User: What surface of the target does the binder cover? The target is the leucine-rich repeat protein soc-2 homolog from Cucujiformia, and the binder is a 91-residue minibinder.

Target: MSLKNFSSLSHLTKLDLSKNELRELPEDFGNLVKLKYLDLYQNQLQHLPLSFSKLKDLKWLDLKDNPLVPTVAKVAGPCLDTKQCQSCARDVVNFFVRLEKQVNSELESRNKTRQKQLEINQQKKQEEKKGKKKEKQKQNRKL

Starting binder: MSFKKKKPENVAIEVLKLFKKLFDKYEGKYVDFKGVELEISVKVTNKGKLNLKATFKDDDDDDDDDEEKTKVIKKMLKELKKEVKKYIEEL

This is the structural model for those sequences.
Amino acid sequence: MSLKNFSSLSHLTKLDLSKNELRELPEDFGNLVKLKYLDLYQNQLQHLPLSFSKLKDLKWLDLKDNPLVPTVAKVAGPCLDTKQCQSCARDVVNFFVRLEKQVNSELESRNKTRQKQLEINQQKKQEEKKGKKKEKQKQNRKL
Amino acid sequence: MSFKKKKPENVAIEVLKLFKKLFDKYEGKYVDFKGVELEISVKVTNKGKLNLKATFKDDDDDDDDDEEKTKVIKKMLKELKKEVKKYIEEL
């Protein structure tokens, strides 16, 4: 089976991409599910892909010196030593697990609201047709 | 390896995709990578040079298997360096 992304590189346990001026990672980056060590030090990352929720084995993550948005930066912490990079791995993956659940819940709610609005619009069309019939009938009686 | 005119923003990622292509080729045809852990480092310097390191770790202590796997891994890494050089020259 031929894959077009990282999903078949399942033997990868350590990846050093530090100092590469990366602005983004592929959306399916989290398919590197065997990854234990990820070094992203000194890139230009503002965000991480939602698929980080899949990096269940990640033990060490360095995000130091990236222009991360505040919500991710807070979770990542300073990454100044081994313990902080271990906390970064745990806390960032857990953050994206929670974020994925929130995104999925929001999408489901929007789909339900859209379906309800379509039903309301169909009902309004039918009620407008009924109202027009009643108004025409009243006008005909008031001669 | 060096970039003469410009630095593509995703060079390190494209090198990883190229490595995946070669890894799939070799795993299916030449050697069983079961139990092998892969470690990769890709760095693109400010001068546009590419440093690529890939290390295969085997959790099996059998020396005979290690020698044959090592030969195949070295061949794959040589081919990877050639393919990466071609990719960079096409930039």

Expert: It covers the target's N-terminal edge. The binder's first helix lies across hydrophobic target residues including F6, L9, L15 and L22, while its first strand pairs with the target's backbone from H11 to D16. All structures here, and all verdicts on whether a change helps, harms or preserves binding, are computed rather than measured.

User: The first trial combines I13Y, F19D and V44F. In the binder's first helix, I13 packs against the target's F6, L22 and P26, and F19 against L9. In the first strand, V44 has a backbone hydrogen bond to N20. Is this bad news for binding?

Expert: Yes, the prediction is very bad news, and no reliable pose emerges. Tyrosine may crowd its site, and aspartate brings charge to a hydrophobic contact, but the three effects cannot be separated. The start remains the running best.

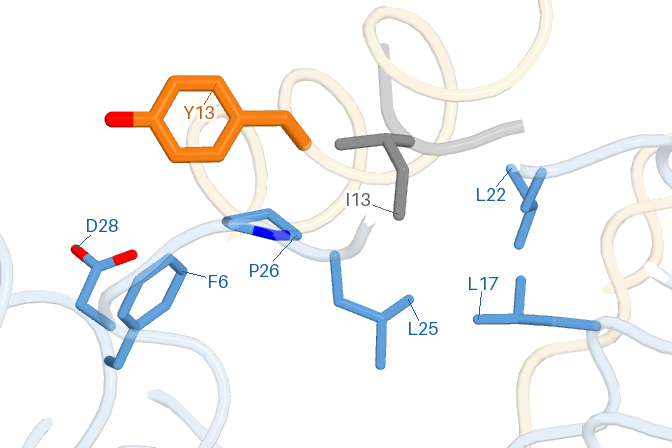
I13Y near target F6, L22 and P26, with the old side chain gray, the new one orange and target residues blue. In every panel, a dashed line is a polar contact in that particular model; some don't hold up in repeat predictions, and the text doesn't count them.

User: Next come K20Y, L38I and E39Q. Helix residue K20 touches the target's N5 and F6 and hydrogen-bonds to S8. In the strand, L38 pairs with the backbone of H11 and T13 and packs against H11 and L12, while E39 touches K14. Does this variant bind more tightly?

Expert: No, it is predicted to bind about as tightly, and is not kept. Y20 rests on target F6 and L9 without the hydrogen bond, both strand positions keep their contacts, and binder L16 loses target L17. Gains and losses may cancel.

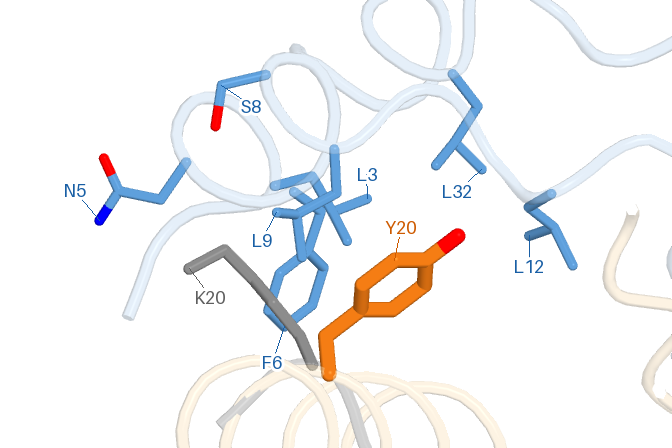
K20Y near target N5, F6, S8 and L9.

User: Estimate the effect of L16A, K20R and V42H. Besides K20, this changes helix residue L16, which packs against target F6, L15 and L17, and strand residue V42, which touches L17 and bonds through its backbone to D16 and N20.

Expert: It likely impairs binding severely, with no dependable pose, so it is dropped. Alanine may leave a hydrophobic gap and histidine may fit poorly beside it, though no single change can be blamed.

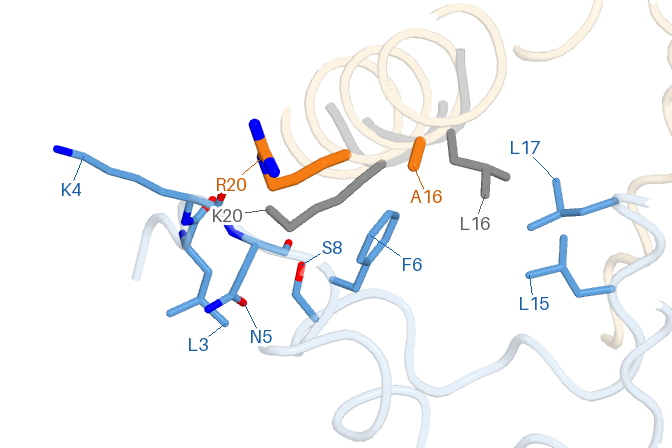
K20R and L16A near target F6, S8, L15 and L17, with the variant laid onto the earlier design's pose.

User: Now L38I returns with I40L and K86E. Strand residue I40 packs against target L12 and L15 and pairs with K14 and D16. K86, in the second helix, has no lasting target contact. Is this a downgrade?

Expert: No, it is a predicted upgrade and becomes the running best. I38 and L40 preserve the pairing, though L40 loses target L15, and E86 stays off the interface. Binder N10 gains target N20 and L22, binder K17 gains L3, and binder E9 loses R23. Reshaped strand side chains may let the helix settle differently, but the credit belongs to the set.

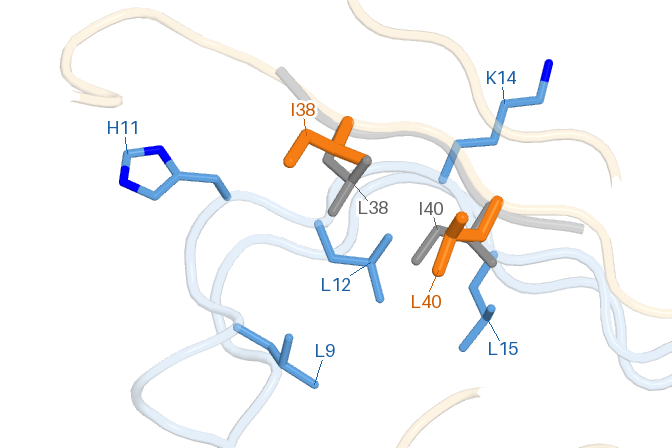
L38I and I40L near target H11, L12, K14 and L15.

User: Take I13V, E37K and L40K. I13 now touches target L3, L22 and P26. Strand residue E37 touches T13 and forms a salt bridge with K36, and L40 packs against L12 while pairing with K14 and D16. Do these changes undermine the running best?

Expert: Yes, badly in the prediction, which finds no convincing pose. One lysine would face the target's positive K36 and the other would put charge into hydrophobic packing, either of which could be costly. The set is discarded.

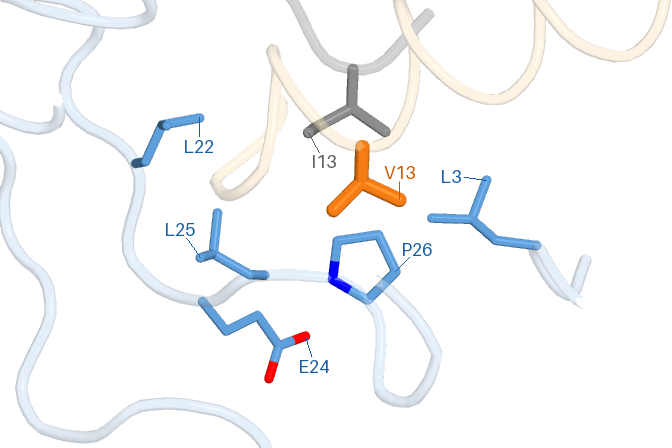
I13V near target L3, L22 and P26.

User: Is I13V alone, at that same site among target L3, L22 and P26, bad news?

Expert: Yes, predicted binding is worse, though less so than with the lysines, and isoleucine stays. V13 reaches only P26. Binder N10 also loses target N20 and L22, while binder E9 regains R23. Valine, one carbon smaller, probably cannot fill this hydrophobic site.

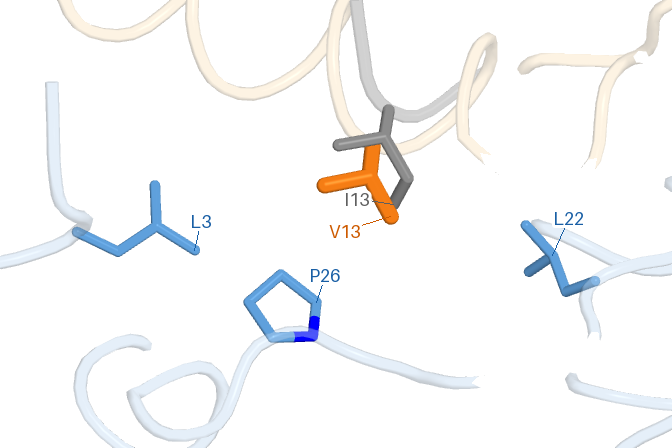
I13V beside target L3, L22 and P26.

User: In the running best, K20 lies against target N5 and L9. Does the K20L variant bind more tightly?

Expert: Yes, it is predicted to bind more tightly, and it becomes the running best. L20 packs against target F6, S8 and L9, with a backbone hydrogen bond to S8. Binder K21 and D24 gain F6, and D24 bonds to the S7 backbone, although binder N10 and F19 lose contacts. A compact, uncharged side chain plausibly nestles into this patch better than lysine.

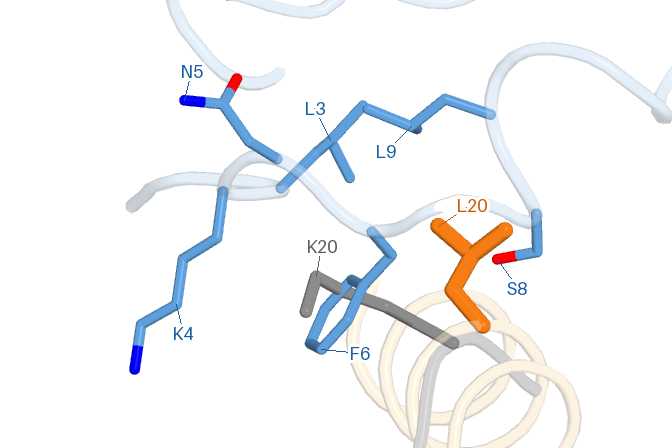
K20L near target F6, S8 and L9.

User: V36, in the loop before the binder's first strand, has a backbone hydrogen bond to target H11. Estimate the effect of V36Q.

Expert: It likely impairs binding severely, so valine stays. The binder adopts a different pose, and Q36 has no lasting target contact. Glutamine could make the same backbone bond, so valine may instead matter for shaping the entry to the strand.

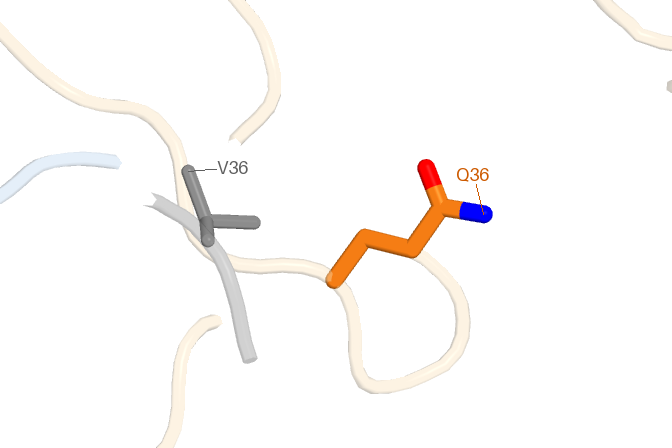
V36Q, with the old binder laid onto the new pose and no target residue near enough to draw.

User: Next door, E37 currently touches just target T13. Is E37S a downgrade?

Expert: No, it is essentially a lateral move in the prediction, and is not kept. Serine still touches T13, suggesting that a small polar residue is enough here.

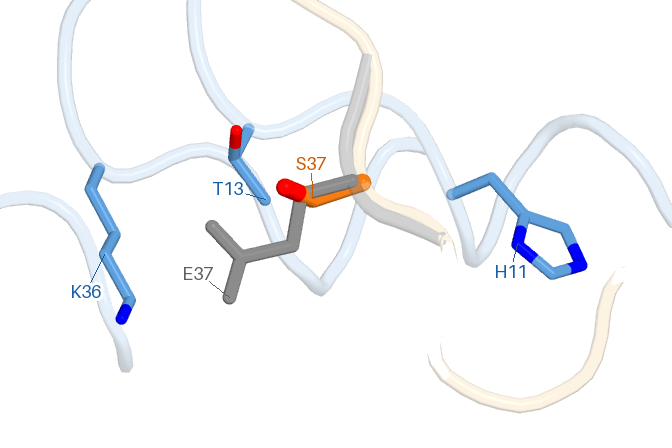
E37S near target H11, T13 and K36.

User: Consider F23V, F33L and K43T. Helix residue F23 packs against target S8 and H11, and loop residue F33 grazes H11. Strand residue K43 forms a salt bridge with D16 and a hydrogen bond to S18. Do these undermine the running best?

Expert: No, they are predicted to build on it, giving a new running best. V23 keeps target S8, while L33 and binder E27 now pack against H11. T43 only brushes S18, K19 and N20. Removing two bulky rings may make room around H11, though no change is isolated. The gain comes despite the lost salt bridge.

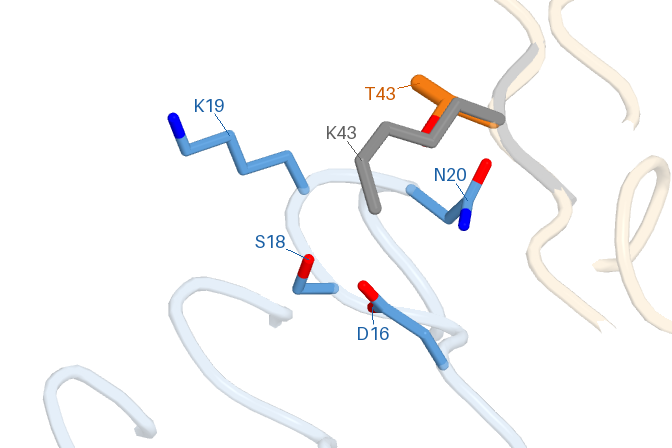
K43T near target D16, S18, K19 and N20.

User: I13A, L16F and D24A all fall in the first helix. I13 now touches target M1, L22 and P26, and L16 touches L3 and L15. D24 packs against F6 and hydrogen-bonds to S7. Is this bad news?

Expert: Yes, predicted binding is far worse, and the set is dropped. A13 scarcely reaches target L22, A24 only grazes S8, and F16 packs against L12 and L15. Binder L20 loses its packing on S8, and E27 its packing on H11. The alanines probably strip away support that phenylalanine cannot replace.

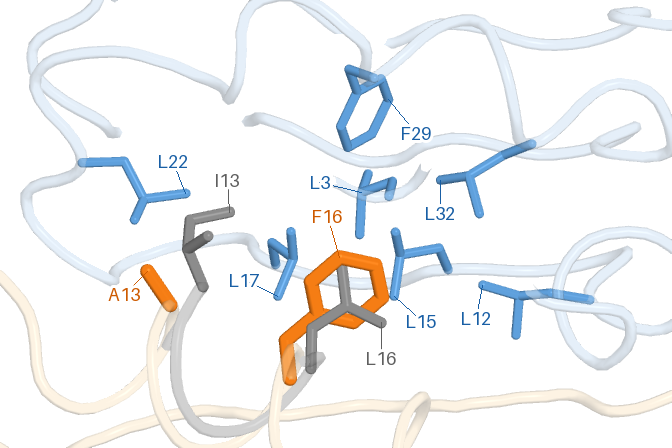
L16F and I13A near target L3, L12, L15 and L22.

User: The binder's own M1 has no lasting target contact. Does the M1G variant bind more tightly?

Expert: No, predicted binding is about the same, and methionine stays. Glycine makes no steady contact either, as expected away from the interface. Binder I13 loses the target's M1 at no apparent cost.

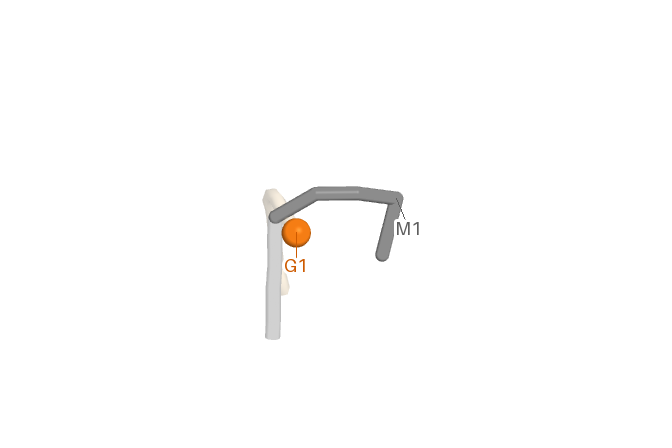
M1G, with no target residue near enough to draw.

User: T55, in the binder's second strand, also lacks a steady target contact. Estimate the effect of T55A.

Expert: It likely maintains binding, and is not carried forward. Alanine stays clear of the target too, which probably explains the indifference.

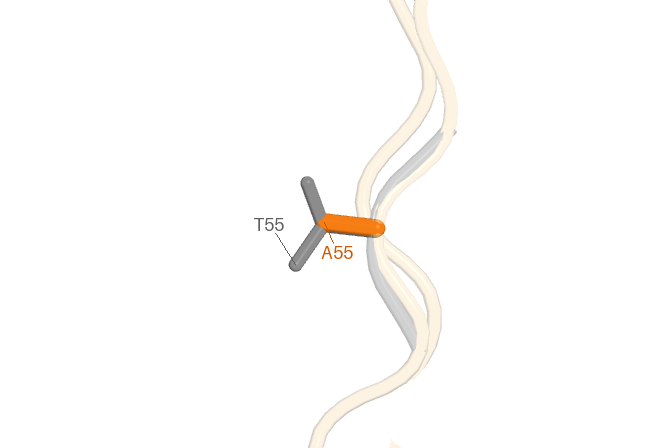
T55A, with no target residue close enough to show.

User: Now take E9R, L33Y and E37I. Loop residue E9 packs against target R23 and forms a salt bridge with it, L33 touches H11, and E37 again has both T13 and its salt bridge with K36. Is this a downgrade?

Expert: Yes, a large predicted downgrade, so it is discarded. R9 and I37 have no lasting contacts, and Y33 moves to target L9. Binder L20 loses S8, and a new salt bridge from binder E39 to K14 does not compensate. Repulsion from R23 and renewed bulk near H11 are both plausible causes.

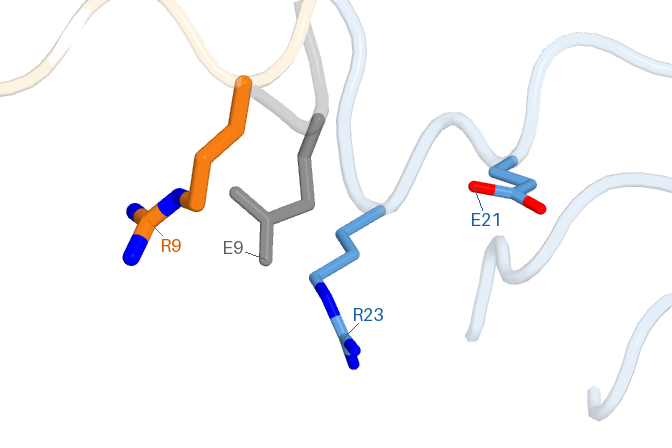
E9R near target E21 and R23.

User: V23 touches target S8, E37 engages T13 and K36, and V44 has its backbone bond to N20. Do V23R, E37V and V44A undermine the running best?

Expert: Yes, they are predicted to undermine it badly, and are dropped. Binder R23 only skims target F6, S10 and H11. V37 keeps T13 without the salt bridge, and A44 keeps N20 and adds a backbone bond to K19. Binder E9 loses target R23, while binder N10 regains N20 and L22. Arginine may be too long for its spot, but the contacts do not single out a cause.

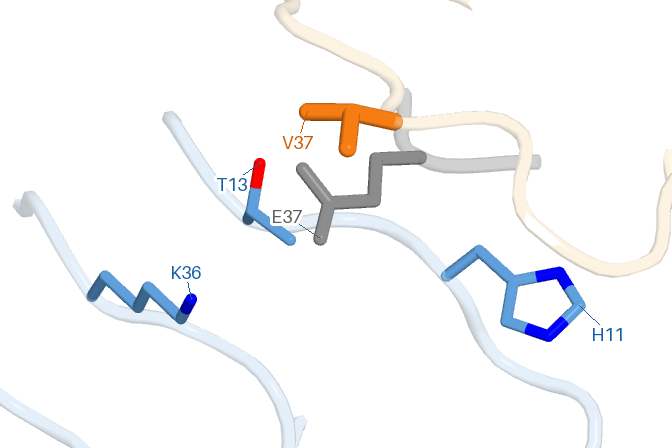
E37V near target H11, T13 and K36.

User: Are E9A, K17E and V42A bad news? E9 has its salt bridge with target R23, helix residue K17 touches L3 and bonds to the S2 backbone, and V42 makes backbone bonds to D16 and N20.

Expert: No, the prediction is neither good nor bad, and the running best stands. A9 still touches target R23, E17 just brushes S2 and F6, and A42 keeps both bonds, though binder I38 loses its bond to K14. The R23 salt bridge seems dispensable, and alanine can supply the same backbone bonds as valine.

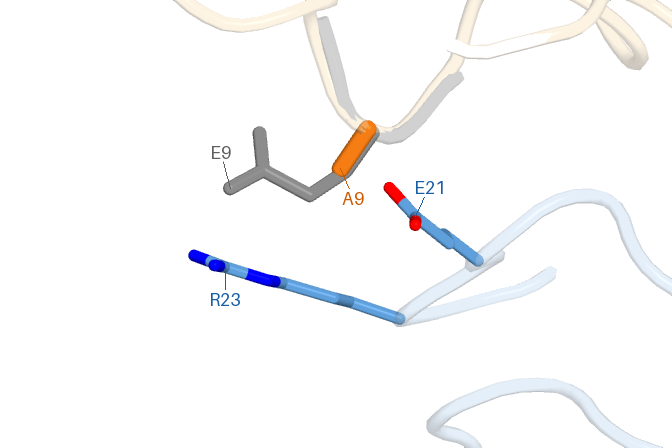
E9A near target E21 and R23.

User: Which design comes out best overall?

Expert: The one carrying K20L, F23V, F33L, L38I, I40L, K43T and K86E. Its predicted binding is far better than the start's, with a confidently modelled interface.

Final binder: MSFKKKKPENVAIEVLKLFLKLVDKYEGKYVDLKGVEIELSVTVTNKGKLNLKATFKDDDDDDDDDEEKTKVIKKMLKELKKEVKEYIEEL

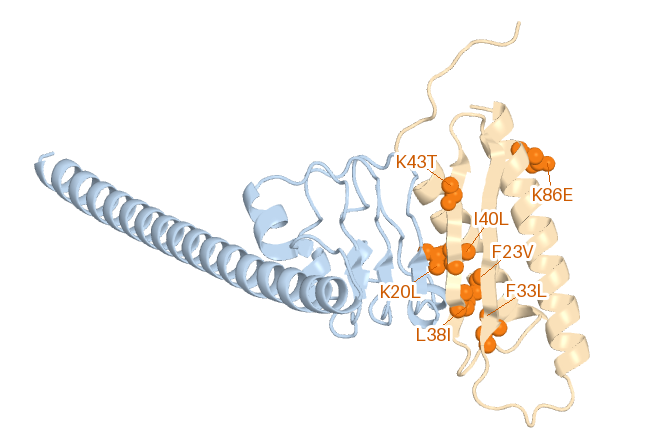
The whole final complex, with the target pale blue, the binder pale orange and side chains that differ from the start as orange spheres.

User: What does this target want from a binder?

Expert: The predictions favor a hydrophobic helix face beside a paired strand. On the helix, they favor isoleucine at 13 against target L22 and P26, and leucine at 20 against S8 and L9, both supported by single changes. L16 against target L3 and L15, and D24 bonding to S7, look worth keeping, though they change only in combinations.

Along the strand, they favor backbone bonding from target H11 to N20, with valine at binder 36 and aliphatic side chains at 38 and 40. Near target S8 and H11, the smaller binder residues V23 and L33 are favored as part of a set. Individual salt bridges from binder 9, 37 and 43 appear less important.

The predictions argue against shrinking position 13 or putting glutamine at 36. With less certainty, they also disfavor charge at 40, bulky replacements at 23 and 33, and positive residues facing the target's R23 or K36.